# Swaps in an antibody Fv against a Clostridium DUF3606 domain-containing protein

Target, a DUF3606 domain-containing protein from Clostridium: MLGFKFKRKTGNKTYKAPLNYSIINLDEDDEINWWCKELSCTEEELIDAVNKVGNSTNRVKEYFGEN

Starting Fv, with heavy chain (HC) and light chain (LC) each numbered sequentially: VH: QVQLVQSGAEVKKPGSSVKVSCKASGGSLSSSRVSWVRQAPGQGLEWMGWILVRYSYPNYAQKFQGRVIITADESSNTAYMELNSLKSEDTAVYYCAKPDLDRFRNDDGLAQILLDIWGQGTMVTVSS VL: DIVLTQTPLSLPVSLGDQASISCRSSQSLVDDGGNISLHWYLQKPGQSPKLLIYKASNRFSGVPDRFSGSGSGTDFTLKISRVEAEDLGVYFCSQSRGYISFTFGAGTKLELK

Modelled complex:
Amino acid sequence: MLGFKFKRKTGNKTYKAPLNYSIINLDEDDEINWWCKELSCTEEELIDAVNKVGNSTNRVKEYFGEN
Amino acid sequence: QVQLVQSGAEVKKPGSSVKVSCKASGGSLSSSRVSWVRQAPGQGLEWMGWILVRYSYPNYAQKFQGRVIITADESSNTAYMELNSLKSEDTAVYYCAKPDLDRFRNDDGLAQILLDIWGQGTMVTVSS
Amino acid sequence: DIVLTQTPLSLPVSLGDQASISCRSSQSLVDDGGNISLHWYLQKPGQSPKLLIYKASNRFSGVPDRFSGSGSGTDFTLKISRVEAEDLGVYFCSQSRGYISFTFGAGTKLELK
């Protein structure tokens, strides 16, 4: 559970859901924001995680301490 | 169609720095990654890093970590690559490149790092 | 880092020949989303590189059907069924798996014998 360990993102907009939930696509702003809302993280935290462990959703969740 | 136009050729002395610009027209850089790729004369392509322009968040190839600075200015629709502590082996053509996100929108997660829009290249010569 | 090994480095041909270029990766290029992150570029003399094939086998817009790509996992091939003069230049494979690293193969120069 990521919500209490990260800064709360101030995302009030509805974002387009990812086409593929197994990967995180940094080339789409809506997908970045959707994942930030889903993972309760900031854009910078999401981008840093992908840069370090790759675009696998599971690996990024592990990086944030989620299963 | 987005076009990328780079700054002109430069001649530099060893130990100095160079900063190459890459200005987009026909579309915004704001939601794109912009990559920098170099090519020494007669050699292959070497990726240096990219920047997510909207977030001003760069990622650097390990070889260039500590020497390269990639930045962007959303208001001027321009990305920059600065390479410090130049050596003769840094003599190369430097390219900026980006994906055409409009082409790959709504494709099955395909908006990966594809470099289908390239700048014209900037020759940087490092010599005494 | 993922290493891409291209063979041959130089491929002399006559016009009309079939040409075949190999790219081998040190690691699988299939990501968790099932995408194959191997791409081919052509660089003609004095020009910027141009995307030719993406995701191993998809021809980019405007690429003639004499070009075909194949492979999965670690072994990939680019074929030209009948080489034309406009096909001469240097072919690079590239990988973008997982956003962790970006690499290019060393290139294969397709040239007249």

All structures and binding changes here are computed predictions rather than measurements.

1. The first mutant is HC Y57F + LC D32N. HC Tyr57, in CDR-H2, lies against target Glu44, Ile47 and Asp48 and hydrogen bonds to Asp48, while LC Asp32, in CDR-L1, hydrogen bonds to target Ser56. Think of this pair as a large downgrade to predicted binding. The mutant has no reliable modelled pose, so its contacts cannot be read. One swap removes a hydroxyl and the other a negative charge, and either could weaken a polar anchor, but this mutant cannot separate them. The starting design remains the parent sequence.

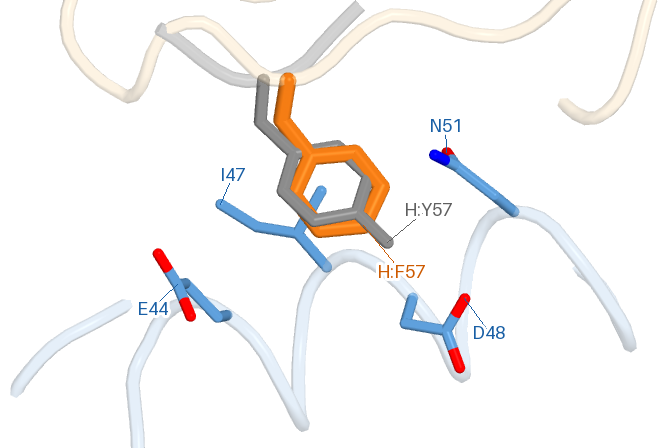
HC Y57F near target Glu44, Ile47, Asp48 and Asn51, with the old side chain in gray, the new one in orange and target residues in blue. These views use one predicted model apiece and draw its polar contacts as dashes; a bond that most other predictions lack is treated as absent in the text.

2. HC R33I changes a CDR-H1 arginine that forms a salt bridge with target Asp27. The variant is a keeper, predicted to bind the target far better. Ile33 itself only grazes target Leu26, and the larger change is in CDR-H3. HC Leu101 stops packing against Asp27, while HC Leu110 settles against target Ile23 and Asn25 and makes a backbone hydrogen bond to Asp27. Removing the long, charged arginine probably lets CDR-H3 fit this target loop more closely, which seems worth more than the salt bridge. The mutant becomes the parent sequence.

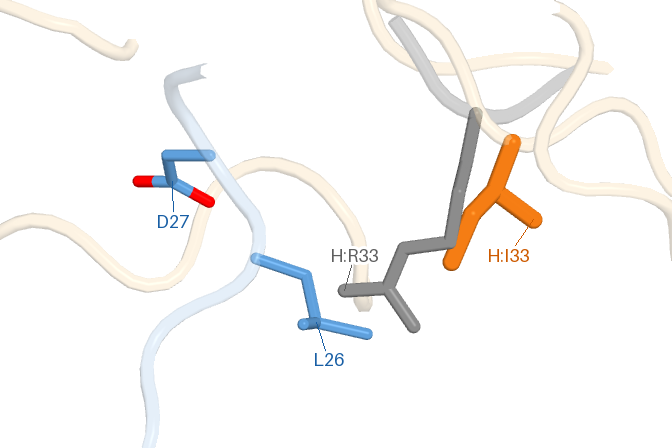
HC R33I with target Leu26 and Asp27.

3. In HC I33L + HC Y57F, the old Ile33 has only its light contact with target Leu26, and Tyr57 in this parent rests on target Ile47 and Asp48. With both swaps in place, the binder roughly matches the parent sequence in predicted binding. Leu33 makes no consistent contact, while Phe57 keeps Ile47 and Asp48 and adds target Asn51. The ring appears sufficient here without its hydroxyl. That casts some suspicion on LC D32N in mutant 1, although the backgrounds differ. Neither swap is kept.

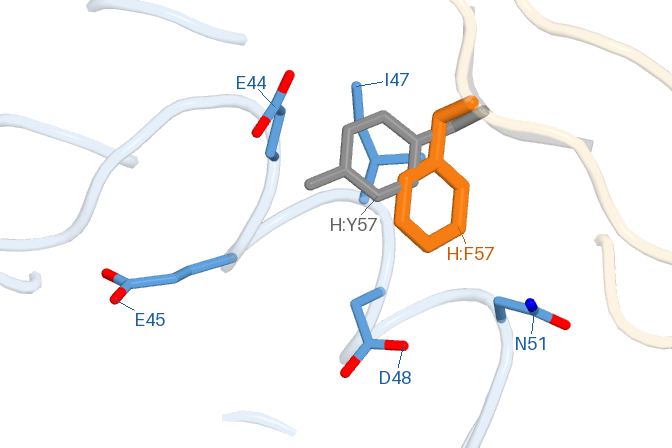
HC Y57F among target Glu44, Glu45, Ile47, Asp48 and Asn51.

4. HC D108P replaces a CDR-H3 aspartate that just brushes target Leu19. With proline in place, the binder appears to underperform the parent sequence in the prediction. Pro108 packs more fully against Leu19, so the contacts do not explain the loss. Proline restricts the backbone and lacks an amide hydrogen, which may disfavor the shape this loop needs. The parent sequence stands.

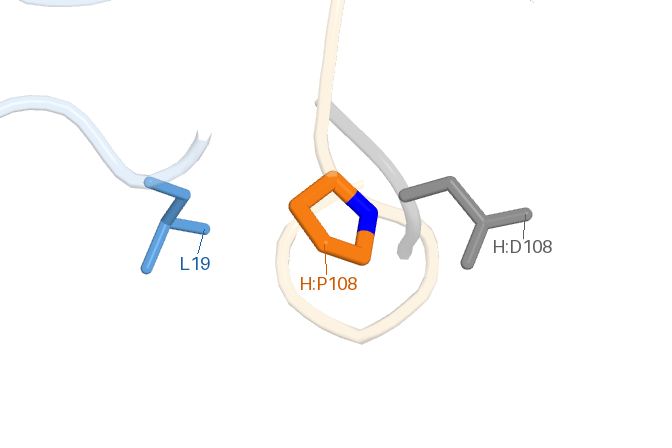
HC D108P beside target Leu19, with the old binder laid onto the new pose.

5. HC P99K alters a proline at the base of CDR-H3 that has no regular contact with the target. The predicted effect on target engagement is comparable binding to the parent sequence. Lys99 forms a salt bridge with target Asp27, HC Leu101 returns to that residue, and HC Ala111 meets target Asn25. In exchange, HC Leu110 loses its packing on Ile23 and Asn25 and its backbone bond to Asp27. The gains and losses seem to cancel, and the parent sequence is unchanged.

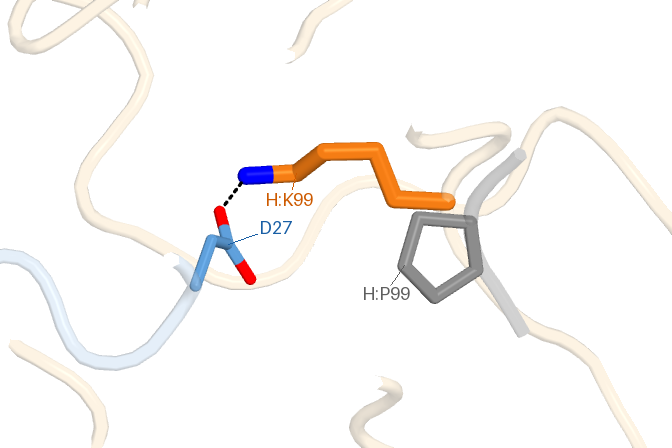
HC P99K with target Asp27.

6. HC L101V + HC R105L changes two CDR-H3 residues. Leu101 is in marginal contact with target Asp27, and Arg105 lies against target Glu28 in a salt bridge. With these swaps, the modelled interaction is undermined. Val101 is out of steady reach of the target, Leu105 only skims Glu28, and HC Gln112 no longer packs against target Leu26. Trading a charge partner for a hydrocarbon beside an acidic loop is a plausible cause, but the shorter valine may contribute. Both swaps are dropped.

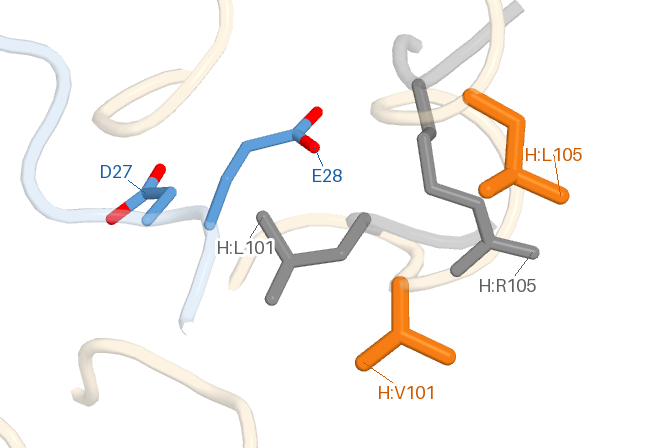
HC R105L + HC L101V with target Asp27 and Glu28.

7. Next is HC Q112R + LC G98E. HC Gln112, in CDR-H3, lies along target Leu26 and Asp27, bonding to the Leu26 backbone and, through its own backbone, to Asp27. LC Gly98, in CDR-L3, shares a backbone-to-backbone hydrogen bond with target Asn55. Think of these swaps as a major downgrade to computed binding. Arg112 keeps the packing and the Asp27 bond but loses the bond to Leu26. Glu98 contacts target Gly54 and Asn55 and forms a salt bridge with Arg59, yet the backbone pairing disappears, as does the contact of HC Leu110 with target Ile23. A new charge pair apparently cannot replace closely fitted backbone bonds, though either swap could be responsible. Neither carries forward.

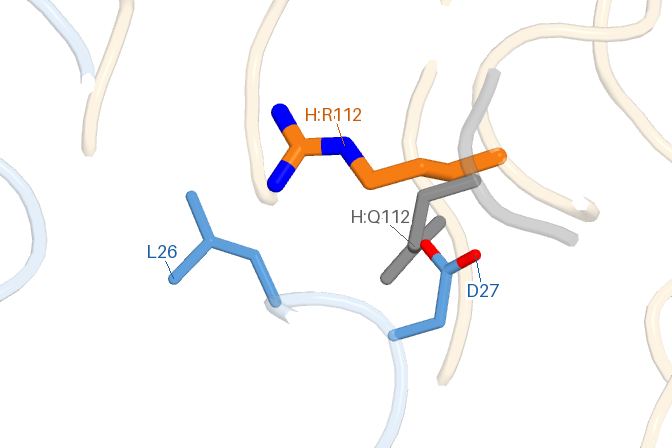
HC Q112R with target Leu26 and Asp27.

8. HC P99K + HC G109S combines the lysine swap with another in CDR-H3. Pro99 has no lasting target contact, and Gly109 sits at the fringe of target Leu19, Asn25 and Asp27. This variant is a keeper, with better predicted binding. Lys99 again pairs with Asp27, which Ser109 touches only lightly. HC Leu101 packs against Asp27, and the HC Pro58 backbone bonds to target Asn51. Against this, HC Leu110 loses Ile23 and its bond to Asp27, HC Gln112 loses its bond to Leu26, and HC Asp107 approaches the like-charged target Glu28. Since P99K alone is neutral on the same parent, serine seems to make the difference, by itself or together with lysine, perhaps by steadying the loop. This mutant is the new parent sequence.

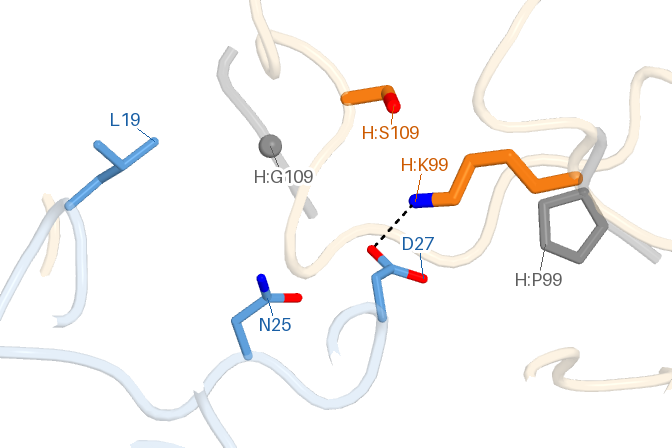
HC G109S + HC P99K with target Leu19, Asn25 and Asp27.

9. LC L29V shortens a CDR-L1 leucine that makes no sustained contact with the target. With valine in place, the binder is predicted to perform about as well as the parent sequence. Val29 also stays off the interface. HC Asp107 is no longer close to target Glu28, and HC Leu110 loses its packing there. A conservative swap away from the target probably has little to act on, and it is not kept.

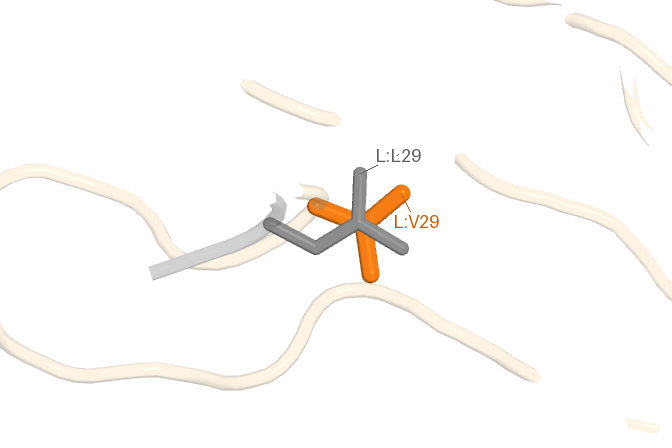
LC L29V, with no target residue close enough to be drawn.

10. HC F104Y + LC L29V adds a hydroxyl to a CDR-H3 ring and repeats the valine swap. Neither old residue touches the target consistently. With both in place, the modelled binder appears to match the parent sequence. Tyr104 barely reaches target Glu28, Val29 stays clear, and HC Ser31 gains a hydrogen bond to target Asp29. HC Leu110 loses Asp27 and Glu28, and HC Asp107 again leaves Glu28. Both positions look peripheral, and the parent sequence stays.

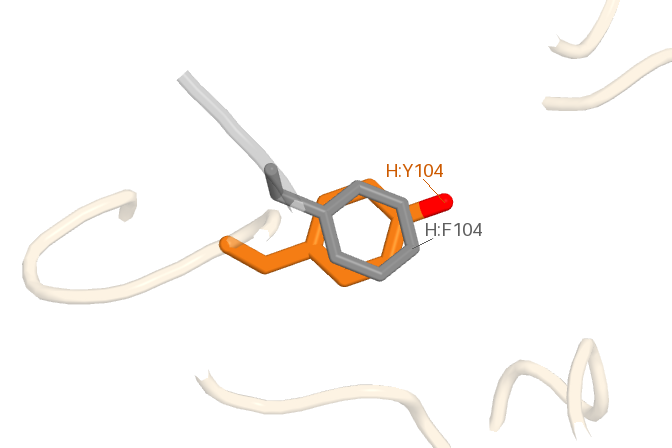
HC F104Y, with no target residue near enough to be shown.

11. HC Y57R + LC D32Q returns to the first pair of positions. HC Tyr57 covers target Glu44, Ile47 and Asp48 and hydrogen bonds to Asp48, and LC Asp32 bonds to target Ser56. Predicted target engagement is greatly reduced relative to the parent sequence. No dependable pose emerges. Arginine might seem suited to the acidic helix, but it gives up the ring over Ile47. As in mutant 1, LC Asp32 is also lost, so the cause remains shared or uncertain. The pair is discarded.

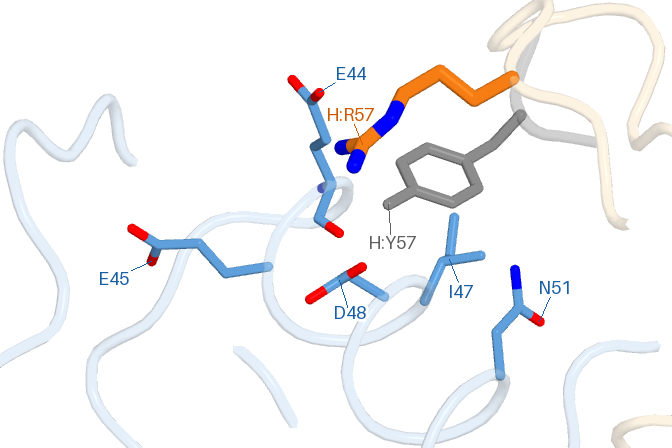
HC Y57R near target Glu44, Glu45, Ile47, Asp48 and Asn51, with the mutant laid onto the earlier design's pose.

12. HC P58A changes a CDR-H2 proline whose backbone hydrogen bonds to target Asn51. The computed interaction is essentially undisturbed by the swap. Ala58 has no stable contact and HC Trp50 also leaves Asn51, but HC Tyr57 now packs against that residue and bonds to it. HC Ile33 gains packing on target Leu26. Asn51 seems able to change partners at little cost. Proline is retained.

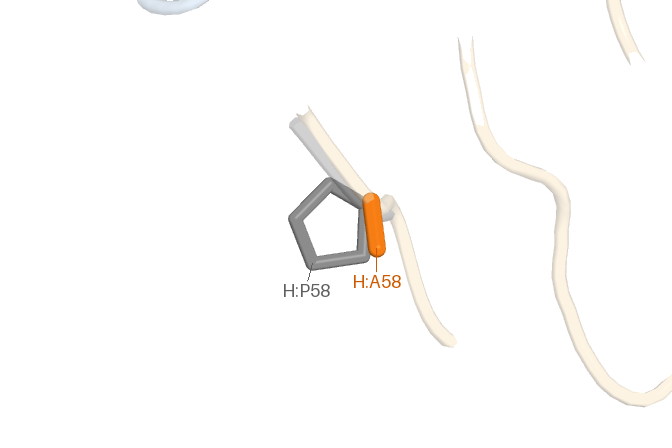
HC P58A, with no target residue within drawing range.

13. In HC L101I + LC G33L, the old HC Leu101 rests against target Asp27, and LC Gly33, in CDR-L1, makes a backbone hydrogen bond to target Asn20. Think of the combination as a downgrade to expected binding. Ile101 keeps its Asp27 contact. Leu33 packs against target Ser22 and Ile23 but loses the Asn20 bond, and HC Asp107 comes away from target Leu19. A new salt bridge from LC Asp32 to target Arg59 does not compensate. The glycine swap changes more contacts and is the likelier cause, though it is not isolated here. Neither swap is kept.

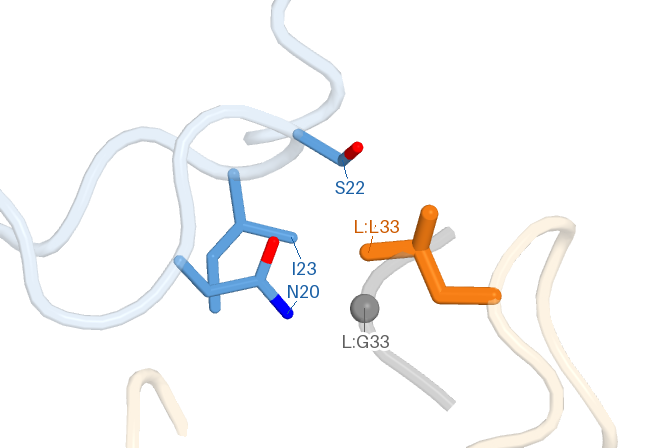
LC G33L with target Asn20, Ser22 and Ile23.

14. HC Y57E + LC Y99K replaces two tyrosines with charged residues. HC Tyr57 lies on target Glu44, Ile47 and Asp48, bonding to the last. LC Tyr99, in CDR-L3, packs against target Leu26, Val50 and Asn55 and bonds to the Leu26 backbone. This variant is one to drop, with far worse predicted binding. The model finds no convincing pose. Glutamate would face two acidic residues, and lysine would bring a charge against leucine and valine, so either could be disruptive.

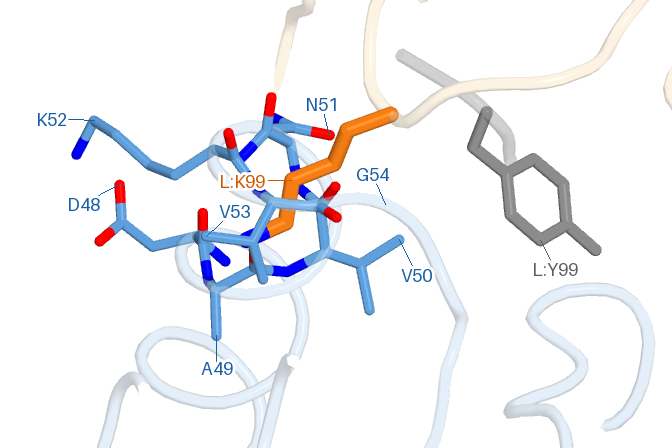
LC Y99K near target Asp48 through Gly54, with the mutant laid onto the earlier design's pose.

15. LC G33M changes only the glycine whose backbone bonds to target Asn20. With methionine in place, the binder underperforms the parent sequence in predicted binding. Like leucine in mutant 13, Met33 contacts target Ser22 and Ile23 while the Asn20 bond disappears. HC Asp107 again loses target Leu19, and HC Leu110 loses Asp27. This swap alone is enough to cause a loss, probably because a side chain here shifts CDR-L1 against the target loop. Glycine stays.

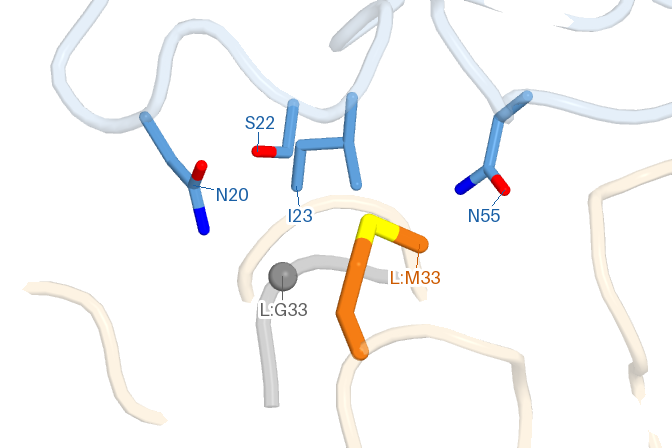
LC G33M with target Asn20, Ser22, Ile23 and Asn55.

16. LC G33D + LC G98S replaces the glycines that bond through their backbones to target Asn20 and Asn55, respectively. With these swaps, the binder appears to fall short of the parent sequence in the model. Asp33 hydrogen bonds to target Ser22, Ser98 only grazes Val50, Gly54 and Asn55, and both original bonds are gone. New polar contacts form elsewhere, including a salt bridge from HC Arg105 to target Glu28, but HC Tyr55 loses its bond to target Asp29 and HC Asp107 loses Leu19. Even small polar side chains seem to disturb the close backbone approach, although their separate effects are unknown. Both are dropped.

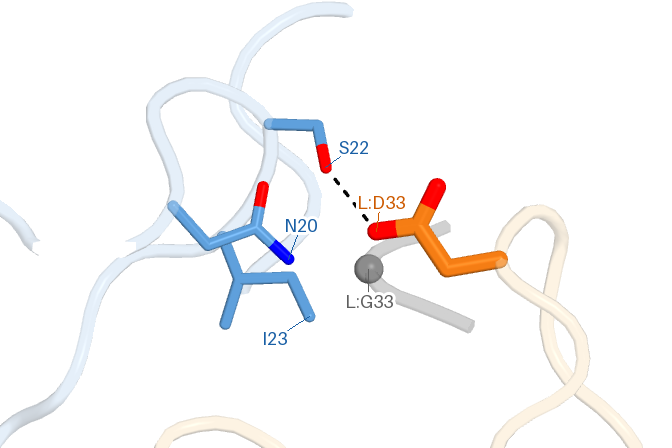
LC G33D with target Asn20, Ser22 and Ile23.

The best design is mutant 8, which carries HC R33I + HC P99K + HC G109S. It is predicted to bind far better than the start, with moderate confidence in the modelled interface.

Final sequence: VH: QVQLVQSGAEVKKPGSSVKVSCKASGGSLSSSIVSWVRQAPGQGLEWMGWILVRYSYPNYAQKFQGRVIITADESSNTAYMELNSLKSEDTAVYYCAKKDLDRFRNDDSLAQILLDIWGQGTMVTVSS VL: DIVLTQTPLSLPVSLGDQASISCRSSQSLVDDGGNISLHWYLQKPGQSPKLLIYKASNRFSGVPDRFSGSGSGTDFTLKISRVEAEDLGVYFCSQSRGYISFTFGAGTKLELK

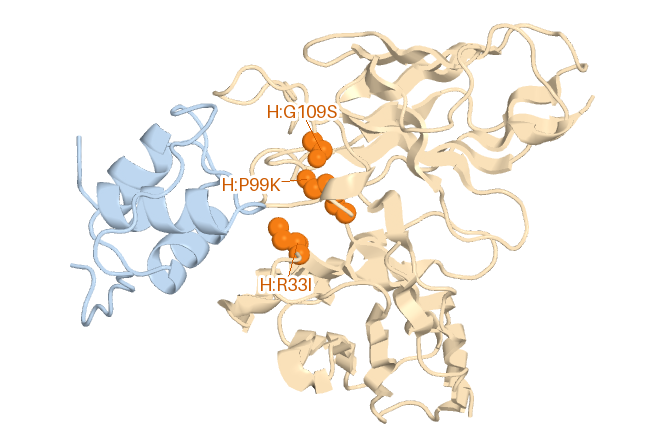
The whole final complex, with the target in pale blue, the binder in pale orange and side chains that differ from the start as orange spheres.

The predictions favor a binder that covers the target's helical surface with aromatic and aliphatic side chains while fitting closely to its loops. HC Leu52, Tyr55 and Tyr57 gather around target Ile47, and HC Arg54 pairs with target Asp29. LC Tyr99 lies on target Leu26 and Val50, beside LC Ile100 on Val53 and Gly54. HC position 57 appears to suit an aromatic ring, with the hydroxyl dispensable in one background. Charged replacements there or at LC Tyr99 are disfavored, though tested only alongside other swaps.

At the target loop from Asn25 to Glu28, placement seems to matter more than charge alone. The predictions favor an aliphatic residue over arginine at HC 33, and HC Lys99 together with Ser109, with HC Leu101, Leu110 and Ala111 lining the loop. They disfavor proline at HC 108.

On the light chain, they favor keeping Asp32 against target Ser56 and glycines at 33 and 98 for backbone bonds to target Asn20 and Asn55. The evidence is most direct for Gly33, since the other two are changed only in pairs. Swaps that gain side-chain contacts at the cost of these backbone bonds are the ones to avoid.